Designing a minibinder against Marinomonas cytochrome b562

Target, cytochrome b562 from Marinomonas: MLPFKALLAASAIAVSLSAPVYGHGHGDCHDTKLHNYMEDMKTDLKSLSFEIRSGNTENALTRIDSIRQNLTLSRSETPYLLKEKTLSAEELSQRMADYQKVIDDTSSVFNKLKVAVSENDQDSVKSLVKEVGKLRKIGHRTFQFEC

Starting binder, 94 residues: SVRRYRRRLRRLRRRLEDGGADPDDVVFEFQRVFAELDEGGADPSEILEPIIDVYKYARFAFGEDSDAAAFLYLAIFAQLDDDDWDEFLDAVDR

Predicted complex (target, then binder):
């Protein structure tokens, strides 16, 4: 199964154009910390879907906390495609700021989702899940984190 | 091969069209298809159209804000890669 990328618009290493990484694209996207965080979050999301449906609130909250932790870890990584592009320092800084904003917005939604799940607020859960879906699309269109 | 999963999703869509489908049964069967697809290593991209169809028919049958629609949405979100998710949202947000 492919890694789950849109919740997880990448990471926060401010890198002057990392020429060794850019020039060859040989940094295997699948061997990065960011890829591992995204893979872990994908596993958590599949479990979360089942746990919310089953009414297993404690398990659902555990999965949300794991997702929140992986979002925090992802924030400090640089998206693979940003490493490959020839970008000025200013362009890279702007793209990293945009990436980190998507991560922060996604984290905020999962913070609210934790509260909604813990309170069994099904209307908020439904709304927040749709919001996460839209943030995934924005992150994907903006940063193209797919290997 | 994804042909068996495609047929199961098309059958699920027909149950939704016929009316009277139990929302919990629909969500359960849908999630089982994804679990089996994962176990077999099959690519959900090959069955994206029937995935979209089941979701649309479930929204029509149970309501856009139903619990069943929300659980299907979350299951699909967890299953699809970014390109397929983008295509899914384009198809269902209209």
């Amino acid at each position: 199964m492919l890694p789950f990328k849109a919740l997880l618009a990448a990471s926060a290493i401010a890198v002057s154009l990392s020429a060794p990484v850019y020039g060859h694209g040989h940094g295997d996207c699948h061997d990065t910390k960011l890829h591992n965080y995204m893979e872990d979050m994908k596993t958590d999301l599949k479990s979360l879907s089942f746990e919310i449906r089953s009414g297993n609130t404690e398990n659902a909250l555990t999965r949300i906390d794991s997702i929140r932790q992986n979002l925090t870890l992802s924030r400090s990584e640089t998206p693979y495609l940003l490493k490959e592009k020839t970008l000025s320092a200013e362009e890279l800084s702007q793209r990293m700021a945009d990436y980190q904003k998507v991560i922060d917005d996604t984290s905020s939604v999962f913070n609210k989702l934790k509260v909604a799940v813990s309170e069994n607020d099904q209307d908020s859960v439904k709304s927040l899940v749709k919001e996460v879906g839209k943030l995934r699309k924005i992150g994907h269109r903006t940063f193209q984190f797919e290997c | 091969s994804v042909r068996r999963y495609r047929r199961r999703l098309r059958r699920l869509r027909r149950r939704l069209e016929d009316g009277g489908a139990d929302p919990d049964d629909v969500v359960f069967e849908f999630q089982r298809v994804f679990a089996e697809l994962d176990e077999g290593g099959a690519d959900p991209s090959e069955i994206l159209e029937p995935i979209i169809d089941v979701y649309k028919y479930a929204r029509f049958a149970f309501g856009e804000d139903s619990d069943a629609a929300a659980f299907l949405y979350l299951a699909i979100f967890a299953q699809l890669d970014d390109d397929d998710w983008d295509e899914f949202l384009d198809a269902v947000d209209r």

The site lies mainly along two helical stretches of the target, Lys42 to Arg53 and Val125 to Arg141. It has a nonpolar middle, including Leu45, Ile52, Val129, Val132 and Gly133, bordered by basic residues such as Lys46, Arg53, Lys126, Arg136, Lys137 and Arg141. The starting binder lays helix 4 across the middle, while its helix 2 faces target Lys46, Ser49 and Arg53 and its acidic helix 5 faces target Arg136 to Arg141.

All the complexes here are computed models, and every binding outcome is a prediction rather than a measurement. Each candidate is made from, and compared with, the best design so far, which I call the template.

1. After E39Q, the binder is predicted to match the template in affinity. Binder position 39, on helix 2, has no steady contact with the target as either glutamate or glutamine, so the charge being removed has no obvious partner. Binder Asp86 picks up some packing against target Arg141, with no evident benefit. The template stays.

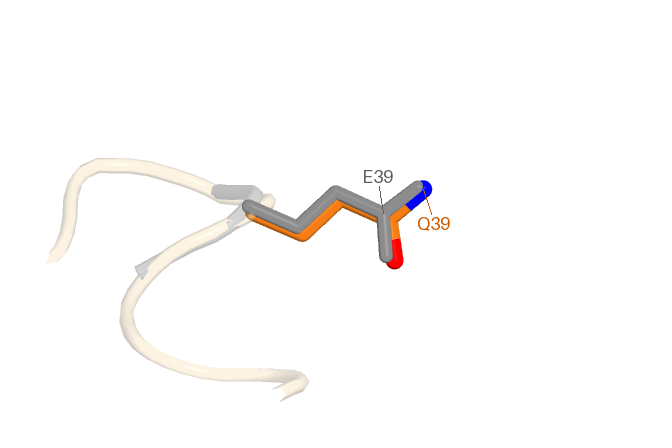
E39Q, with the old side chain gray and the new one orange; target residues, blue in the close-ups, are too distant to appear here. Here and below, any dashes link polar atoms that lie close in one sampled model; the text follows the consensus of the predictions, so the two can differ.

2. Taken together, D65N/A70D/Y73A/F77I appear to disfavor binding strongly in the model. In the template, binder Asp65 forms a salt bridge from its loop to target Lys130. On binder helix 4, Ala70 rests against target Lys126, Tyr73 covers target Val129, Lys130 and Gly133, and Phe77 meets target Leu45, Val132, Gly133 and Arg136. The candidate cannot be placed reliably, so there are no new contacts to read. Stripping two rings from this face while adding a charge plausibly spoils its fit to the nonpolar patch, but no single swap can be blamed. All four are dropped.

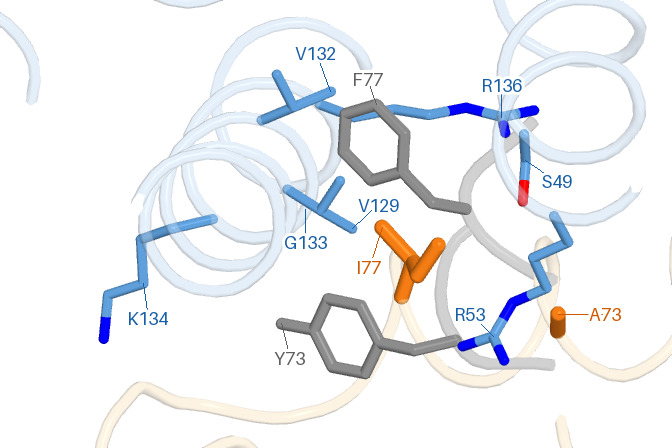
F77I and Y73A, shown with target residues including Val129, Val132, Gly133 and Arg136.

3. The D83N variant is expected to bind the target as well as the template. Binder Asp83, on helix 5, hydrogen-bonds to target His140, and asparagine does the same. An amide of nearly the same shape can stand in for the carboxylate, which suggests that this contact does not need a charge. The template keeps Asp83.

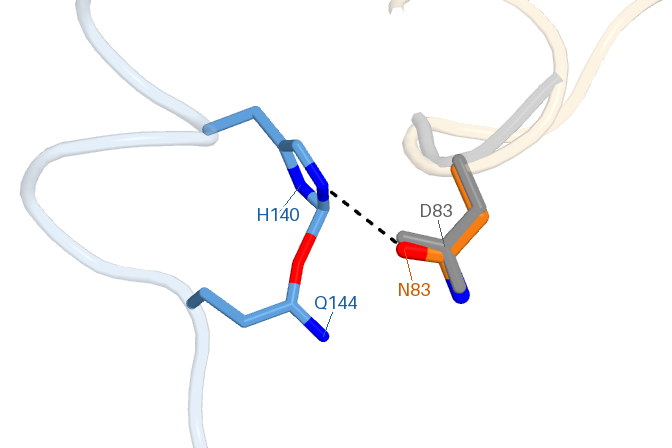
D83N beside target His140 and Gln144.

4. The computed effect of W85F on binding is negative. Binder Trp85, on helix 5, lies against target Gly133 and Arg136 and hydrogen-bonds to the backbone of that glycine. With phenylalanine, the model finds no dependable placement for the binder. A glycine leaves an open spot on a helix where a broad ring can approach the backbone. Phenylalanine is smaller and lacks the indole NH, so it probably gives up both coverage and the hydrogen bond. Trp85 stays.

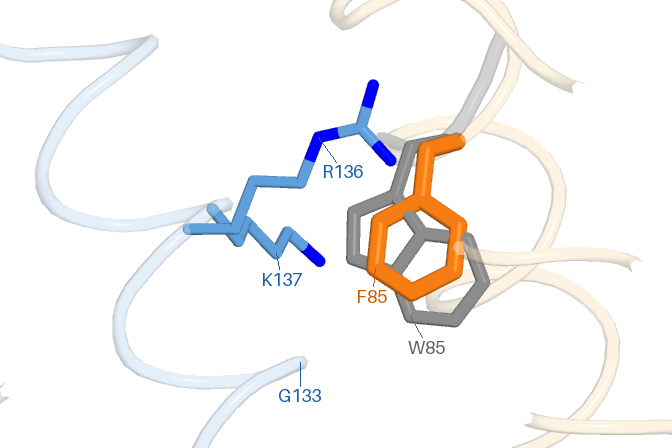
W85F with target Gly133, Arg136 and Lys137.

5. If the binder is given D82Y, the prediction is that it binds no differently. Binder Asp82, on helix 5, has mixed surroundings: it pairs with target Arg136 and touches His140, but also sits near the like charge of target Glu146. Tyrosine keeps only the His140 packing, so losing the attraction and the repulsion together may cancel out. Elsewhere, target Arg53 trades a hydrogen bond with the backbone of binder Asp24 for one with binder Gln31. The swap is not kept.

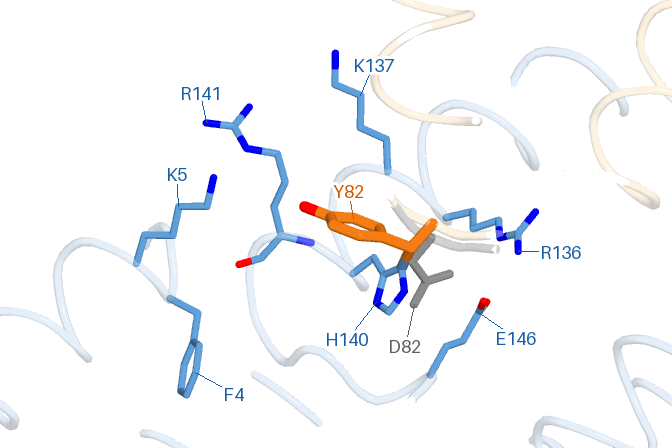
D82Y among target residues including Arg136, His140 and Glu146.

6. After D90E, the binder shows a predicted loss in affinity relative to the template. Binder Asp90, on helix 5, forms salt bridges with target Lys137 and Arg141. Glutamate has the same charge and just one more methylene, yet the modelled complex becomes too uncertain to interpret. The shorter, less flexible side chain may hold its carboxylate better between those partners, though no new contacts are available to confirm that. Asp90 stays.

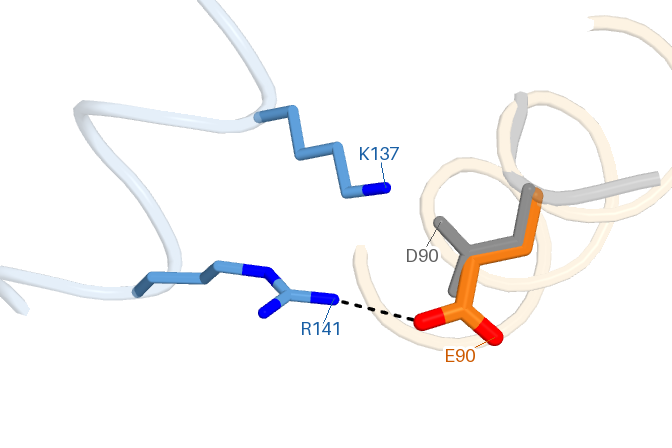
D90E facing target Lys137 and Arg141.

7. Taken on its own, F71L appears to favor binding in the model. Binder position 71, on helix 4, contacts target Ile52 and Arg53 with either side chain. What changes is nearby, where binder Leu74 now reaches target Leu48. My reading is that the smaller leucine keeps the nonpolar contact while letting the helix settle a little better into the site. This candidate becomes the template.

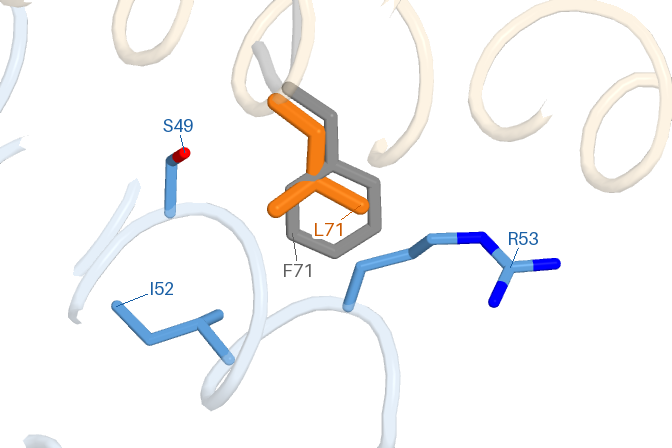
F71L next to target Ser49, Ile52 and Arg53.

8. The Q31F variant should, by prediction, bind the target more tightly than the template. Binder Gln31, on helix 2, hydrogen-bonds to the backbone of target Ser49, whereas phenylalanine lies against both Ser49 and Arg53. Arginine offers a ring a long aliphatic stem and a flat guanidinium group, and that packing may be worth more than a hydrogen bond that water could also supply. Binder Leu74 meanwhile shifts from target Leu48 to Ile52, and binder Tyr73 loses touch with target Gly133. Q31F is carried forward.

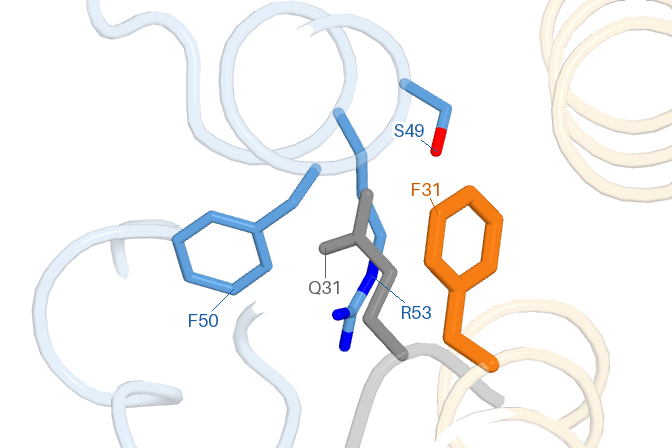
Q31F with target Ser49, Phe50 and Arg53.

9. The effect of Y73H on predicted binding is negative. Binder Tyr73, on helix 4, rests on target Val129 and Lys130. Histidine reaches the same residues, but the binder shifts its position on the target. The smaller, more polar ring may be a poorer support for this template, although the contacts alone do not explain the loss. Tyr73 stays.

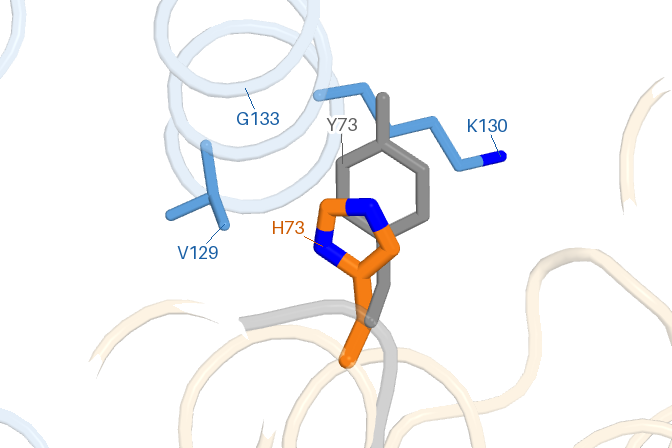
Y73H near target Val129, Lys130 and Gly133.

10. Given Q79Y, the binder is expected to bind the target better. Binder Gln79, at the end of helix 4, only grazes target Lys42 and Lys46. Tyrosine makes proper contact with target Lys46 and Phe50. The likely gain comes from putting an underused edge position to work: the ring can lie against a lysine stem and another aromatic, while the hydroxyl tolerates solvent. Q79Y joins the template.

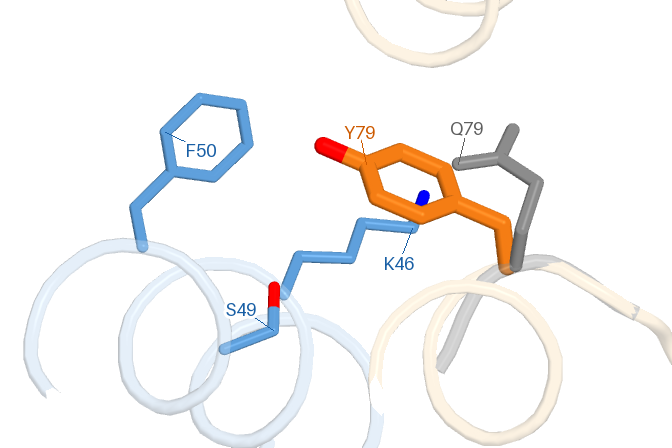
Q79Y alongside target Lys46, Ser49 and Phe50.

11. After F77I, computed affinity falls below that of the template. Binder Phe77, on helix 4, spans target Leu45, Val132, Gly133 and Arg136. Isoleucine retains Val132, Gly133 and the backbone hydrogen bond to Arg136, but no longer packs against Leu45 or Arg136. The shorter, beta-branched side chain seems to leave part of the patch uncovered, with nothing to compensate. This swap from candidate 2 is therefore unfavorable by itself, at least here, and it is dropped.

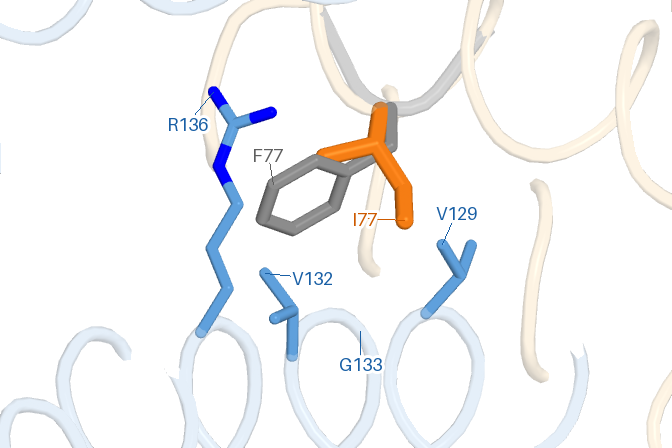
F77I with target Val129, Val132, Gly133 and Arg136, the old binder superimposed on the new pose.

12. Taken as a set, V26I/A70F/L74F/F77L appear to favor binding in the model. On binder helix 4, Ala70 touches only target Lys126, while Phe70 adds Ile52, Val125 and Val129. Binder Phe74 keeps the leucine's contacts with target Ser49, Ile52 and Val129 and adds Leu45 and Leu48. Each new ring thus bridges both helical stretches of the site. Binder Leu77 has the same reduced contacts as isoleucine at that position, and position 26 on helix 2 has no steady target contact before or after. Binder Phe31 and Tyr79 also lose contact with target Phe50, as does binder Leu71 with target Ile52. Fuller packing in the middle plausibly outweighs these losses, but the swaps are not tested separately, so the credit belongs to the group. All four enter the template.

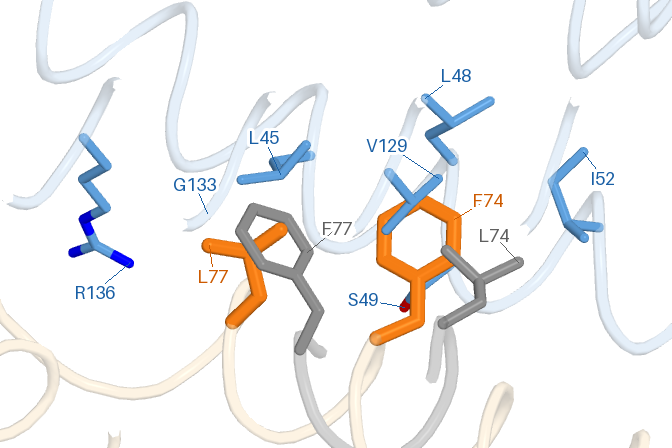
F77L and L74F with target residues including Leu45, Leu48, Ile52, Val129 and Arg136.

13. The A78L variant is predicted to bind far less tightly than the template. Binder Ala78, on helix 4, sits against target Leu45 and Lys46, and leucine finds no additional partners. Other contacts come apart: binder Val27 leaves target Arg53, binder Phe31 leaves target Ser49, and binder Phe74 leaves target Ile52. This looks like a space that fits a methyl group, where a larger side chain props the interface open. Ala78 stays.

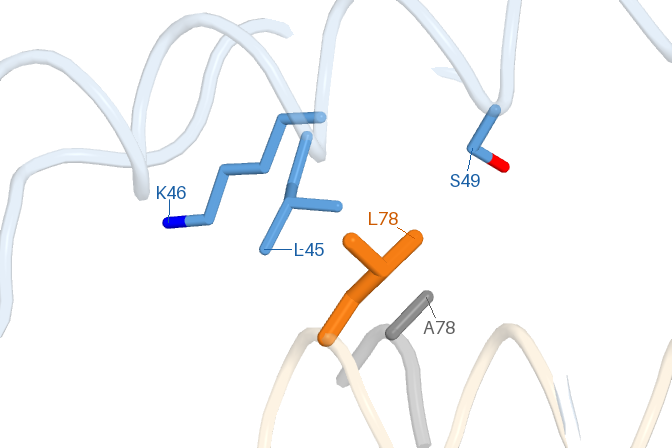
A78L with target Leu45, Lys46 and Ser49.

14. The modelled effect of Y73H on binding, in the present template, is neutral. Binder Tyr73 still rests on target Val129 and Lys130, and histidine now hardly reaches either. The same swap is costly in candidate 9, so its effect depends on the surrounding design. Possibly binder Phe70 and Phe74, which both contact target Val129, now steady helix 4 enough for the tyrosine to matter less. The template is unchanged.

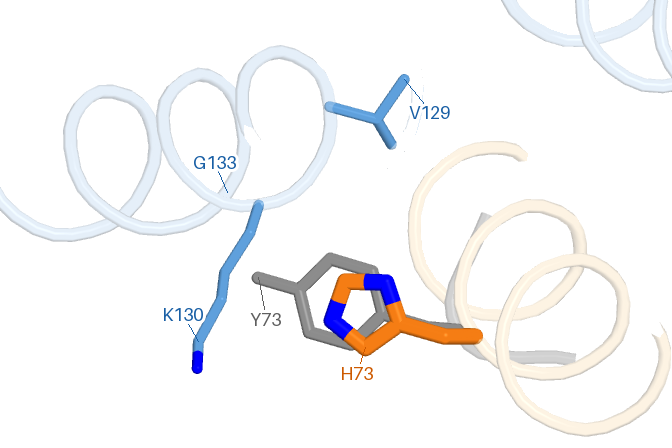
Y73H shown against target Val129, Lys130 and Gly133.

15. If the binder is given R32Q, it is expected to bind no differently. Removing a positive charge might seem useful against so basic a site. However, binder position 32, on helix 2, makes no lasting target contact as arginine or glutamine, which probably explains the indifference. Arg32 stays.

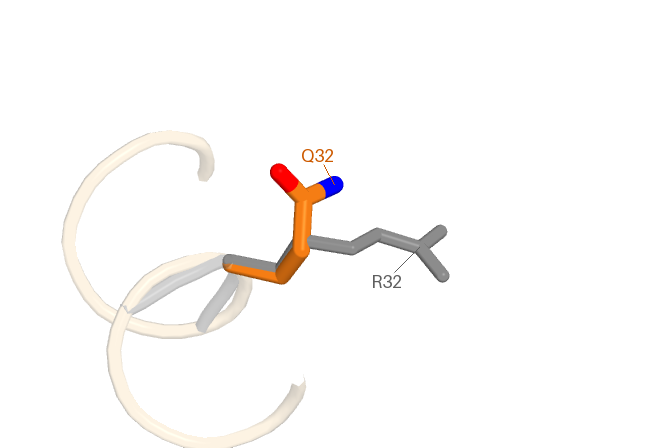
R32Q, with the old binder superimposed on the new pose and no target residue near enough to draw.

16. After E39Q, the binder again shows predicted parity in affinity with the template. Despite the changes to the interface since candidate 1, this helix 2 position still has no steady partner on the target with either side chain. The swap is left out.

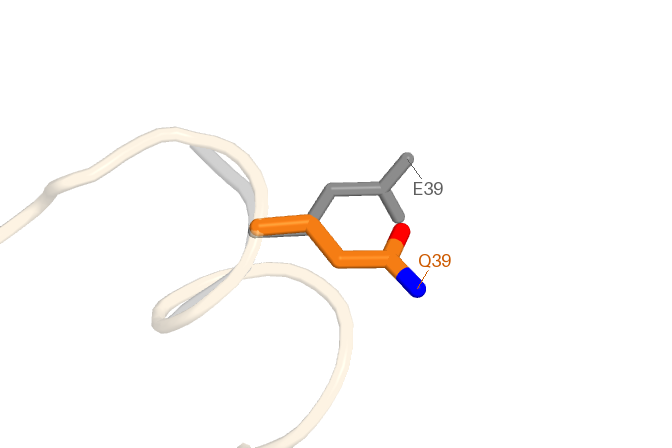
E39Q, with no target residue within drawing distance.

17. Taken on its own, A35H appears binding-neutral in the model. Binder Ala35, on helix 2, has no steady target contact, and histidine just brushes target Phe50. So glancing a touch presumably buries too little surface to count. The template keeps Ala35.

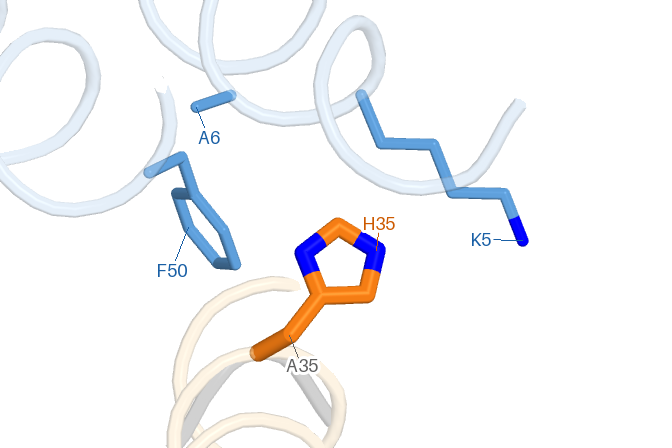
A35H with target Lys5, Ala6 and Phe50.

The best design overall is candidate 12, which carries V26I/Q31F/A70F/F71L/L74F/F77L/Q79Y relative to the start. It is predicted to bind far better than the starting binder, and its interface is modelled with confidence.

Final binder: SVRRYRRRLRRLRRRLEDGGADPDDIVFEFFRVFAELDEGGADPSEILEPIIDVYKYARFAFGEDSDAAFLLYFAILAYLDDDDWDEFLDAVDR

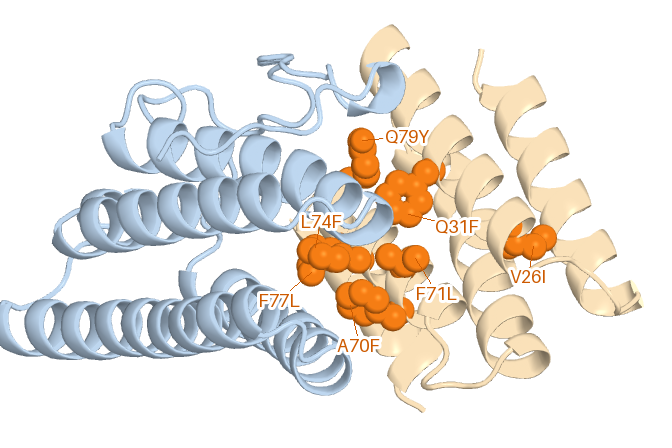
The whole final complex, with the target pale blue, the binder pale orange and the side chains that differ from the start as orange spheres.

So what does this target want? In the middle of the site, the predictions favor a nonpolar helix 4 face with carefully matched sizes. Binder Phe70 and Phe74 span the surface around target Ile52 and Val129, and are favored as a package with Leu77 and Ile26. More bulk is not always better: binder position 71 prefers leucine to phenylalanine, and position 78 strongly prefers alanine to leucine. At the edge, aromatics are favored over glutamine, with binder Phe31 on target Ser49 and Arg53 and binder Tyr79 on target Lys46.

Around that core, the best model meets the basic border with aspartates. Binder Asp38 pairs with target Lys46, Asp67 with target Lys126, Asp82 with target Arg136, and Asp86 and Asp90 with target Lys137 and Arg141. Not every charge seems necessary, since binder position 82 accepts tyrosine and 83 accepts asparagine, and swaps at the outlying positions 32, 35 and 39 change little. The predictions do favor keeping binder Trp85 over target Gly133, and tyrosine is the safer choice at binder position 73. They argue against lengthening binder Asp90 to glutamate, shrinking Trp85 to phenylalanine, replacing Phe77 with isoleucine on its own, and, most of all, crowding the spot that Ala78 fills.